# Designing a minibinder against a Hymenobacter ArsR/SmtB family metalloregulator

Target sequence: MSTSPAAPLVDMGLSIEKMEKVAFILKTTAHPTRIAIVQLLAAHDSLSVSDISERLNVEQSLLSHHLAGMRLKGILSSTRDGKNINYALKMREVIDVIQCLAGCTFL

Starting binder: SLEEEIEELVNRFEKKLEKHDSPIAKKALKKVKKFKKEGKYDRKESLDFLDEMIEVLQDNADDKDEEAIEIAFDFIDEVLDVLERQ

Backbone model:
Amino acid sequence: MSTSPAAPLVDMGLSIEKMEKVAFILKTTAHPTRIAIVQLLAAHDSLSVSDISERLNVEQSLLSHHLAGMRLKGILSSTRDGKNINYALKMREVIDVIQCLAGCTFL
Amino acid sequence: SLEEEIEELVNRFEKKLEKHDSPIAKKALKKVKKFKKEGKYDRKESLDFLDEMIEVLQDNADDKDEEAIEIAFDFIDEVLDVLERQ
């Protein structure tokens, strides 16, 4: 018997750390605009704020706040390319979560 | 109204931050009190305030008060939700 705090004899890959990460992803992306951002960046490795704004038809000021929040939480990364700021997915596990929903027949 | 919803969110945010004594909580609270003193909760002023909160989070990313950080992110999300319904 292990002396670890894992008293239950269950190791099904659902560690506390994994459950917390899934909850974090769900909470952070629980917004239509953010789901759309993830889908778009999954299909286009990297895009500028203006590119994302145009494709999603979302006001740039509002979009910028979503993108900044997602970057600060580690979902996205950003790079400066001259005068543009480009965003890309950093926590690619978020794609798995969103793609599961995209495969649901109730949509 | 938009202004009433934003003011309510700001008041709850302030109350939550007052329970914290970390550098990030103190900096955020200072910005909240300034925003409330000006008393303008329209779309433009609210977005400007969110810019200030994002800067606080950026400048204090390594703060150990994880709860205060989460409170600030939750507030930003709630304001964005209100603004997008308009």

Every structure and binding effect described here is computed rather than measured.

## Variant 1

Are p.Leu57Val, p.Gln58Tyr and p.Asp77Gln together a good or bad idea for binding?

Result: Predicted binding drops sharply, so the starting design remains the incumbent, the best so far. There, binder Gln58 hydrogen-bonds to target Arg71 and rests against target Leu72, which binder Leu57 only grazes. Binder Asp77 forms a salt bridge with target Arg34, which neutral glutamine cannot do. The variant has no reliable modelled placement, leaving the cause uncertain.

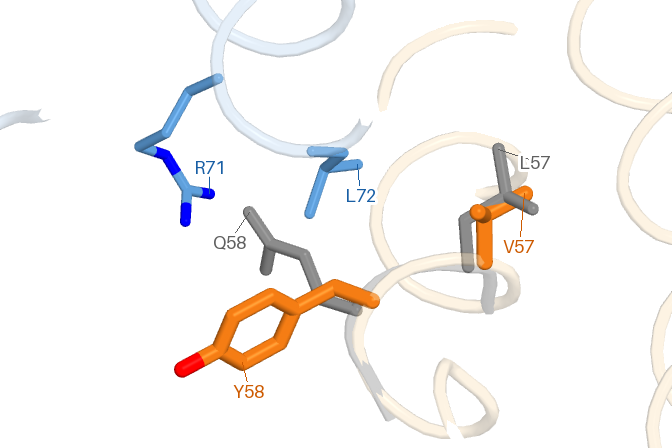
Substitutions p.Gln58Tyr and p.Leu57Val are overlaid on the earlier pose, with old side chains gray, new ones orange, and target Arg71 and Leu72 blue. Each close-up shows one of several predicted models, with close polar atoms joined by dashes; the text follows the consensus of the predictions, so the two can differ.

## Variant 2

Would a variant with p.Leu47Phe, p.Gln58Leu and p.Phe73Ile bind better or worse than the incumbent?

Result: Far worse, by prediction. In the incumbent, binder Leu47 lies against target His65, and binder Phe73 against target Leu72 and Lys73. Reshaping both may spoil the fit, while leucine at binder position 58 cannot keep the hydrogen bond to target Arg71. No dependable complex emerges to distinguish these explanations.

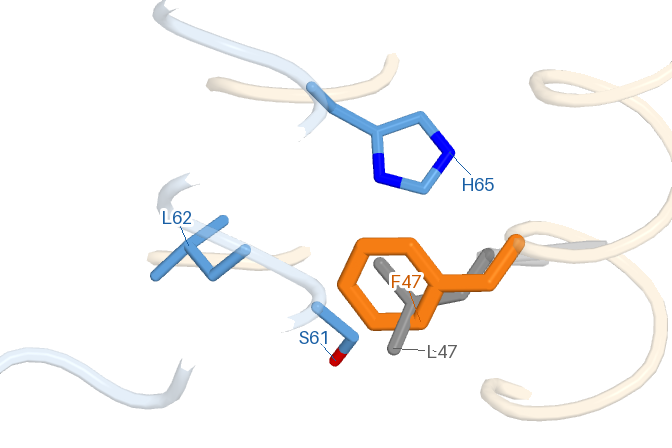
Substitution p.Leu47Phe is shown with target Ser61, Leu62 and His65.

## Variant 3

Compared with the incumbent, do p.Asp51Ser, p.Gln58Asp and p.Ala72Ile improve binding?

Result: Yes, predicted binding improves, and all three carry forward. Binder Asp58 replaces a hydrogen bond to target Arg71 with a salt bridge and still touches target Leu72, against which binder Leu57 now settles. Binder Ser51 keeps the hydrogen bond to target His65, and binder position 72 makes no lasting contact before or after. The new charge pair is a plausible cause, though it is not tested alone.

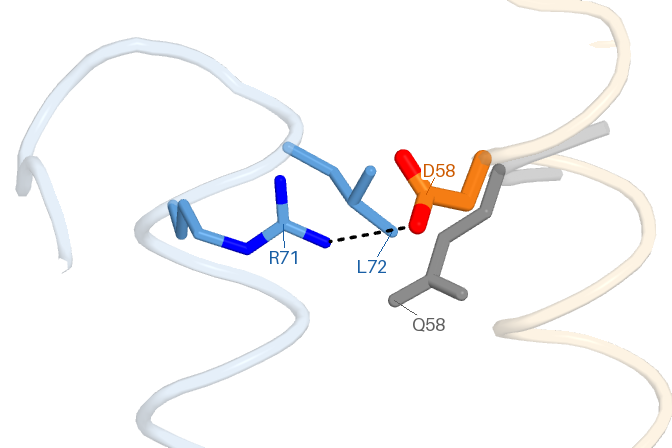
Substitution p.Gln58Asp is shown with target Arg71 and Leu72.

## Variant 4

Is p.Ile54Val with p.Asp58Tyr affinity-enhancing, affinity-reducing or neutral?

Result: Affinity-reducing, as computed. Binder Ile54 sits against target His65 and Ala68, which the shorter valine scarcely reaches. Binder Tyr58 touches target Arg71 and Leu72, but offers the arginine a hydrogen bond in place of a salt bridge. Looser packing and lost charge attraction along helix 3 may both contribute.

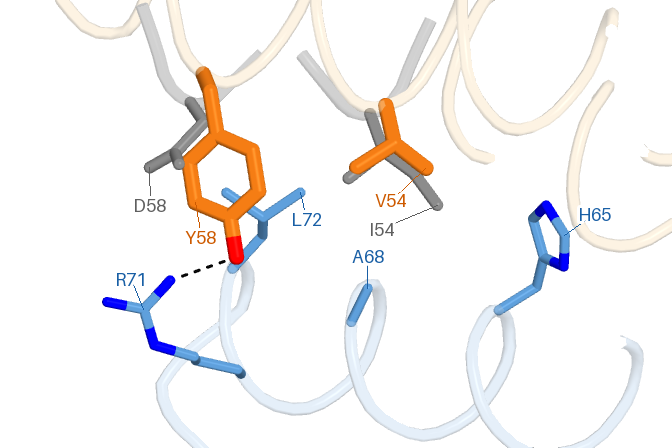
Substitutions p.Asp58Tyr and p.Ile54Val are shown with target His65, Ala68, Arg71 and Leu72.

## Variant 5

If p.Glu70Pro and p.Phe73Trp went into the binder, would the complex be more or less stable?

Result: Much less stable in the prediction, with no convincing bound arrangement. Proline removes the charge that binder Glu70 pairs with target Lys27, and may distort helix 4. Tryptophan may be too large where binder Phe73 meets target Leu72 and Lys73.

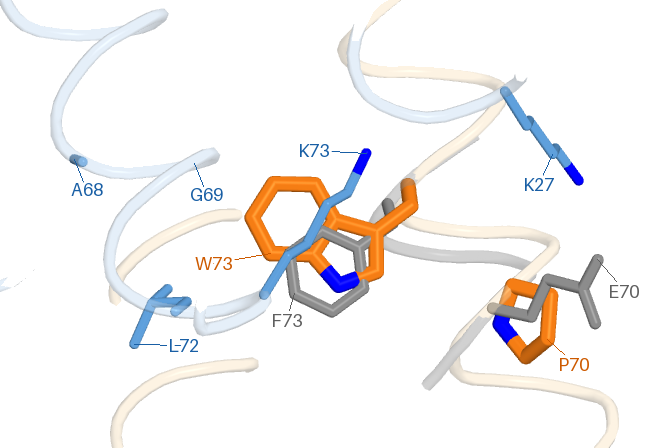
Substitutions p.Phe73Trp and p.Glu70Pro are shown with target Lys27, Leu72 and Lys73.

## Variant 6

Is combining p.Leu57Gln, p.Asp74Asn and p.Glu84Asp a good or bad idea for binding?

Result: Predicted binding falls steeply, and the binder's placement becomes uncertain. Binder position 57 turns polar beside hydrophobic target Leu72, and binder Asp74 gives up the charge that pairs with target Lys27. Binder Glu84 hydrogen-bonds to target His31 and His66 in the incumbent; aspartate keeps its charge but may lack its reach.

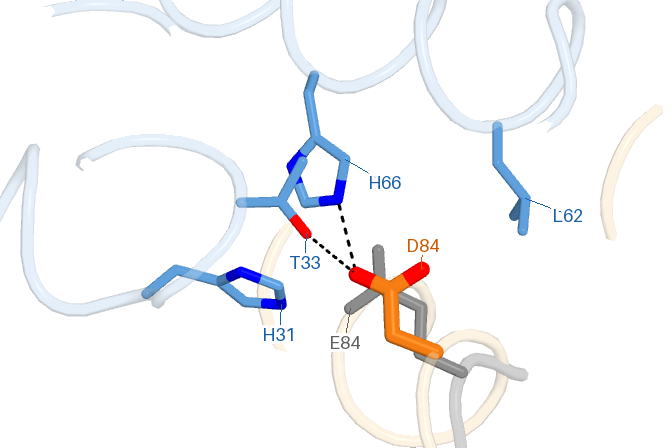
Substitution p.Glu84Asp is shown with target His31, Thr33, Leu62 and His66.

## Variant 7

Would a variant with p.Val10Ala and p.Asp58Lys bind better or worse than the incumbent?

Result: It is predicted to bind worse. Binder Lys58 still leans on target Leu72, but puts a positive charge beside target Arg71, where aspartate makes a salt bridge. Repulsion is the likely explanation. Binder position 10, in helix 1, has no persistent target contact with either side chain, although an effect on the fold remains possible.

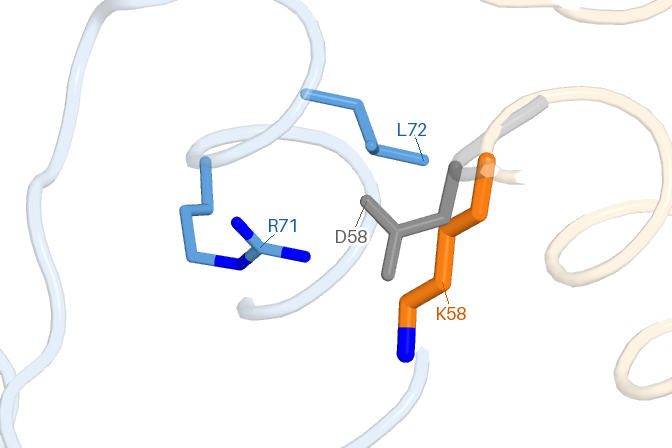
Substitution p.Asp58Lys is shown with target Arg71 and Leu72.

## Variant 8

Does the version with p.Arg43Gln, p.Ile54Gln and p.Asp58Trp improve on the incumbent's binding?

Result: No, computed binding declines greatly, leaving no trustworthy pose. Two salt bridges become impossible: binder Arg43 with target Glu59, and binder Asp58 with target Arg71. Glutamine also replaces binder Ile54 beside target His65 and Ala68, but its effect cannot be separated from those losses.

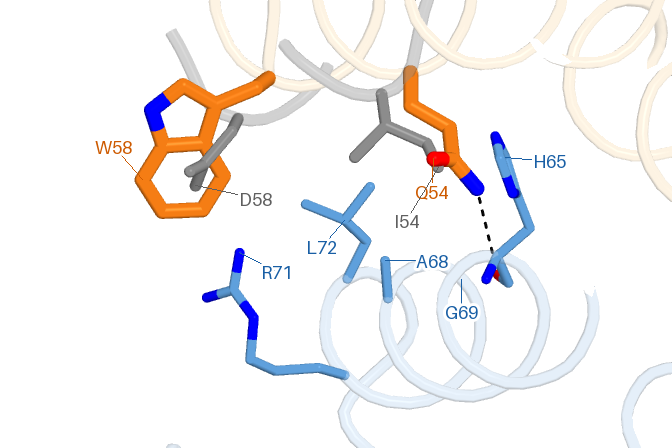
Substitutions p.Ile54Gln and p.Asp58Trp are shown with target His65, Ala68, Arg71 and Leu72.

## Variant 9

Should p.Asp58Leu with p.Phe73Met be classed as affinity-enhancing, affinity-reducing or neutral?

Result: Strongly affinity-reducing, by prediction, with the binding geometry unresolved. Leucine resembles binder Asp58 in shape but has no charge for target Arg71. Methionine is hydrophobic like binder Phe73, yet its flexible chain may cover target Leu72 and Lys73 less well than a flat ring.

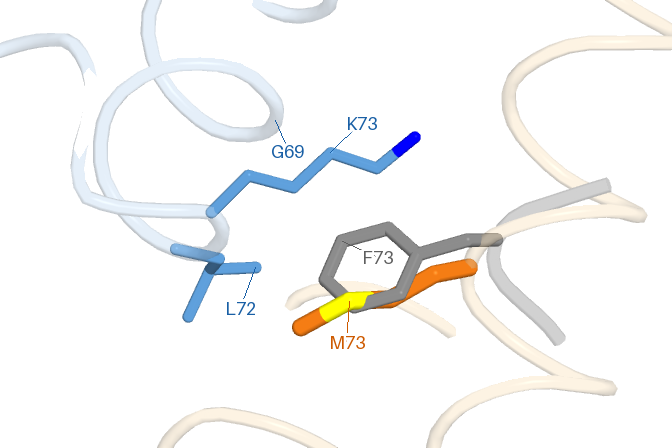
Substitution p.Phe73Met is shown with target Gly69, Leu72 and Lys73.

## Variant 10

Would p.Leu57Asp, p.Asp74Gln and p.Leu80Ser make the complex more or less stable?

Result: The modelled complex is far less stable and poorly defined. Binder Leu57 covers target Leu72 in the incumbent, and binder Leu80 covers target His65 and His66. Polar replacements probably forfeit that packing, while glutamine cannot preserve the salt bridge from binder Asp74 to target Lys27.

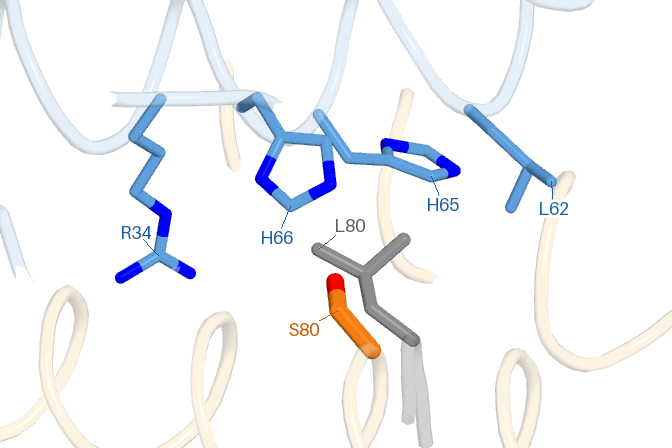
Substitution p.Leu80Ser is shown with target Arg34, Leu62, His65 and His66.

## Variant 11

What about p.Leu50Asp, p.Leu80Phe and p.Glu84Pro: good or bad idea for binding?

Result: Expected affinity plunges, and no clear pose remains. Binder Leu50 and Leu80 both press against target His65, where a charge at the first position may be costly to bury and a ring at the second may crowd. Proline also lacks the hydrogen-bonding side chain of binder Glu84 and could fray the end of helix 4.

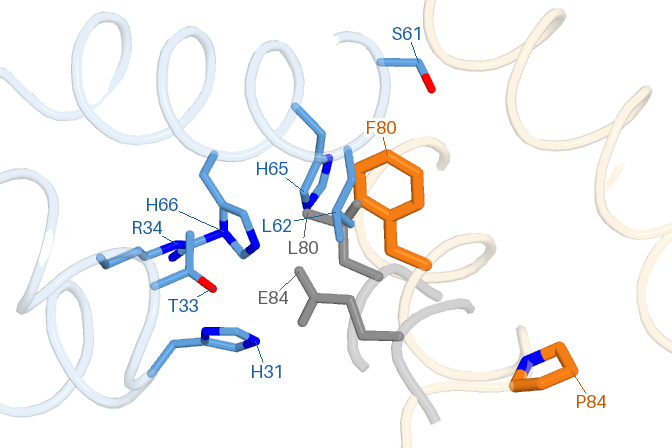
Substitutions p.Leu80Phe and p.Glu84Pro are shown with target His31, Leu62, His65 and His66.

## Variant 12

With p.Ile54Tyr and p.Glu84Leu, would binding be better or worse than the incumbent's?

Result: Much worse, as modelled, and the binder cannot be placed reliably. Tyrosine may overfill the space binder Ile54 occupies beside target His65 and Ala68. Leucine at binder position 84 could still touch target Leu62, but cannot replace glutamate's hydrogen bonds to target His31 and His66.

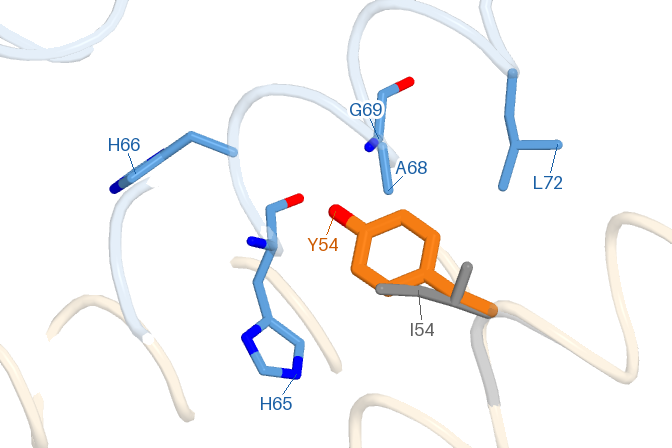
Substitution p.Ile54Tyr is overlaid on the earlier pose with target His65, Ala68 and Leu72.

## Variant 13

Relative to the incumbent, is binding improved by p.Arg43Gln and p.Leu57Tyr?

Result: No, predicted binding declines severely, without a credible bound structure. Neutralizing binder Arg43 removes its charge pairing with target Glu59. Tyrosine is larger and more polar than binder Leu57 and may sit poorly against target Leu72. Either substitution could be responsible.

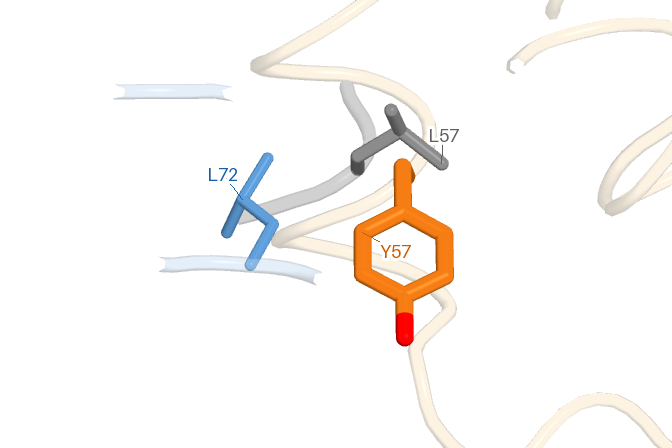
Substitution p.Leu57Tyr is shown with target Leu72.

## Variant 14

Is the pair p.Arg43Asn and p.Glu84Asn affinity-enhancing, affinity-reducing or neutral?

Result: Heavily affinity-reducing in the computation, which settles on no firm pose. Binder Arg43 reaches target Glu59 in the incumbent, while binder Glu84 reaches target His31, Leu62 and His66. Asparagine is polar but shorter and uncharged, suggesting that polarity alone is insufficient at one or both positions.

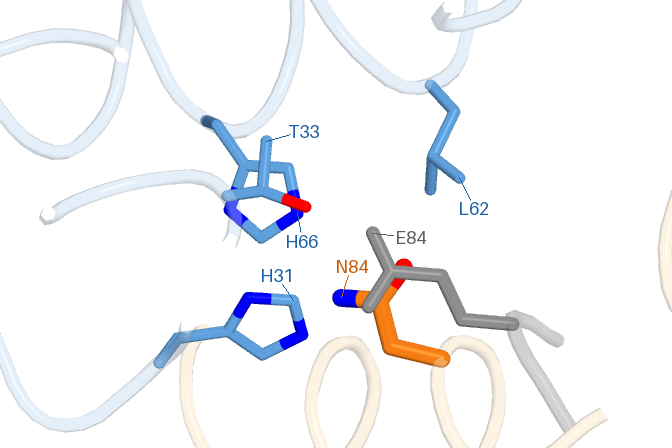
Substitution p.Glu84Asn is shown with target His31, Thr33, Leu62 and His66.

## Variant 15

If the binder took on p.Ser51Asp and p.Ile54Glu, would the complex be more or less stable?

Result: Far more stable, by prediction, and both substitutions join the incumbent. Binder Glu54 keeps isoleucine's packing against target His65 and Ala68, extends it to target Leu72, and adds a hydrogen bond to that histidine. Binder position 51, aspartate again, now touches target His65 without hydrogen-bonding, and binder Leu47 loses its packing there. Glutamate plausibly suits the site because its carbon chain packs while its tip accepts a hydrogen bond, but neither substitution is tested alone.

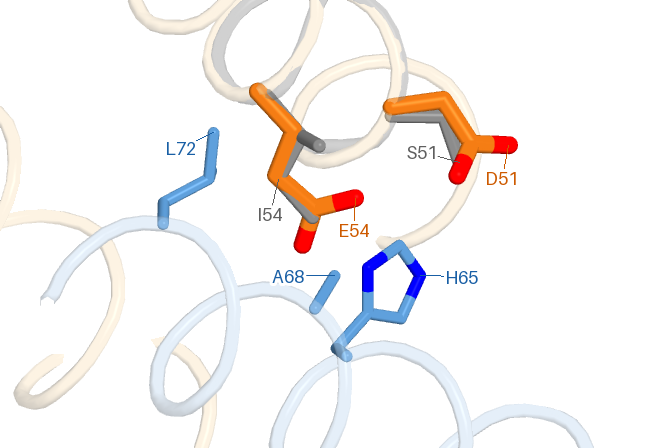
Substitutions p.Ile54Glu and p.Ser51Asp are shown with target His65, Ala68 and Leu72.

## Variant 16

Are p.Leu50Ala, p.Leu80Gln and p.Glu84Ile a good or bad idea for binding?

Result: Computed binding drops far below the new incumbent's, with no well-defined complex. Shrinking binder Leu50 and making binder Leu80 polar probably weakens the packing around target His65. Binder Glu84 now touches target Leu62 and hydrogen-bonds to target His66, a bond isoleucine's side chain cannot make.

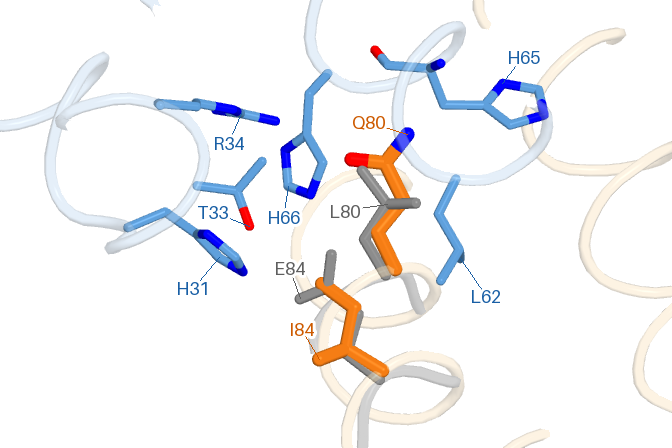
Substitutions p.Leu80Gln and p.Glu84Ile are overlaid on the earlier pose with target Leu62, His65 and His66.

## Variant 17

Would a variant carrying p.Leu57Lys, p.Glu70Tyr and p.Leu80Lys bind better or worse than the incumbent?

Result: Far worse is the prediction, and its orientation is uncertain. Lysines replace the binder leucines that meet target Leu72, His65 and His66, while tyrosine removes a salt bridge to target Lys27. All three make the binder less negative, which probably suits this arginine- and lysine-bearing target surface poorly.

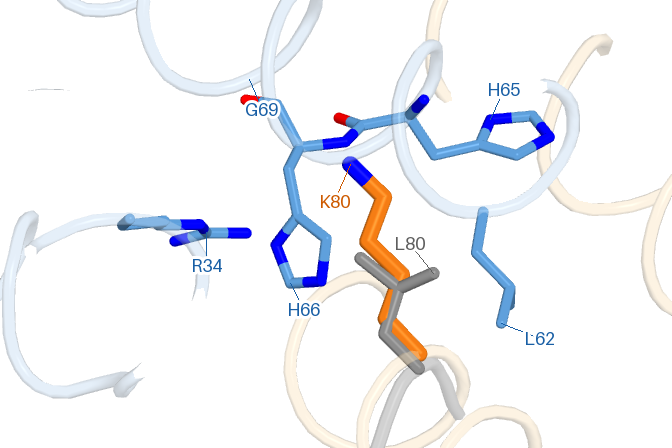
Substitution p.Leu80Lys is overlaid on the earlier pose with target Arg34, His65 and His66.

## Variant 18

Compared with the incumbent, do p.Leu57Phe and p.Asp77Tyr improve binding?

Result: No, modelled binding declines sharply, with no dependable placement. Tyrosine cannot maintain the salt bridge from binder Asp77 to target Arg34. Phenylalanine keeps binder position 57 hydrophobic, but may be too bulky beside target Leu72.

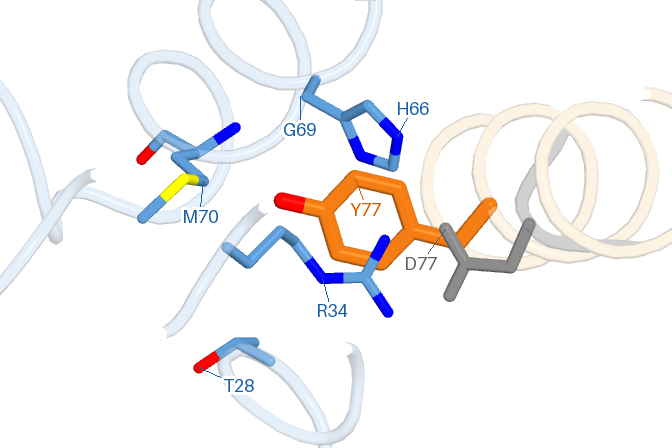
Substitution p.Asp77Tyr is shown with target Thr28, Arg34, His66 and Met70.

## What the predictions favor

The overall best is variant 15: SLEEEIEELVNRFEKKLEKHDSPIAKKALKKVKKFKKEGKYDRKESLDFLDEMEEVLDDNADDKDEEAIEIIFDFIDEVLDVLERQ

It is predicted to bind far better than the starting design, from which it differs by p.Ile54Glu, p.Gln58Asp and p.Ala72Ile.

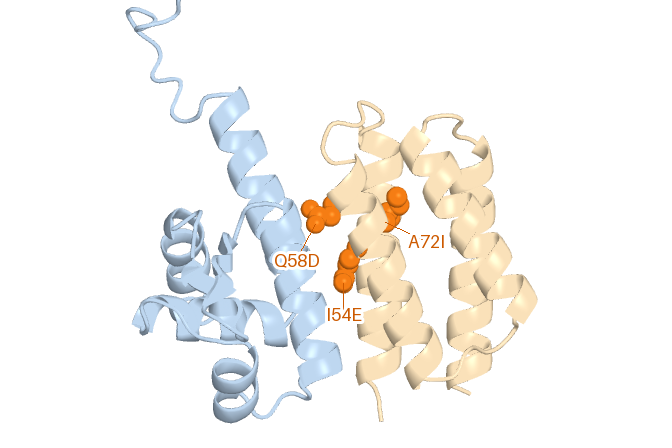
The final complex shows the target in pale blue, the binder in pale orange, and side chains that differ from the start as orange spheres.

The predictions favor close packing from binder helices 3 and 4 around target His65, His66 and Leu72, supplied by leucines at binder positions 50, 57 and 80 and phenylalanine at 73. They also favor glutamates at binder positions 54 and 84, which combine packing with hydrogen bonds to target His65 and His66, respectively. Binder Leu47 and Asp51 add contacts with target His65, binder Asp81 with target His31, and binder Leu83 with target Leu62.

Around this patch, they favor complementary charges: binder Asp58 for target Arg71, binder Glu70 and Asp74 for target Lys27, binder Asp77 for target Arg34, and binder Arg43 for target Glu59.

They disfavor neutralizing or reversing those charges, resizing the hydrophobic leucines and phenylalanine or making them polar, replacing binder Glu84, and putting proline in helix 4. Because every variant combines substitutions, each single-position preference remains an inference.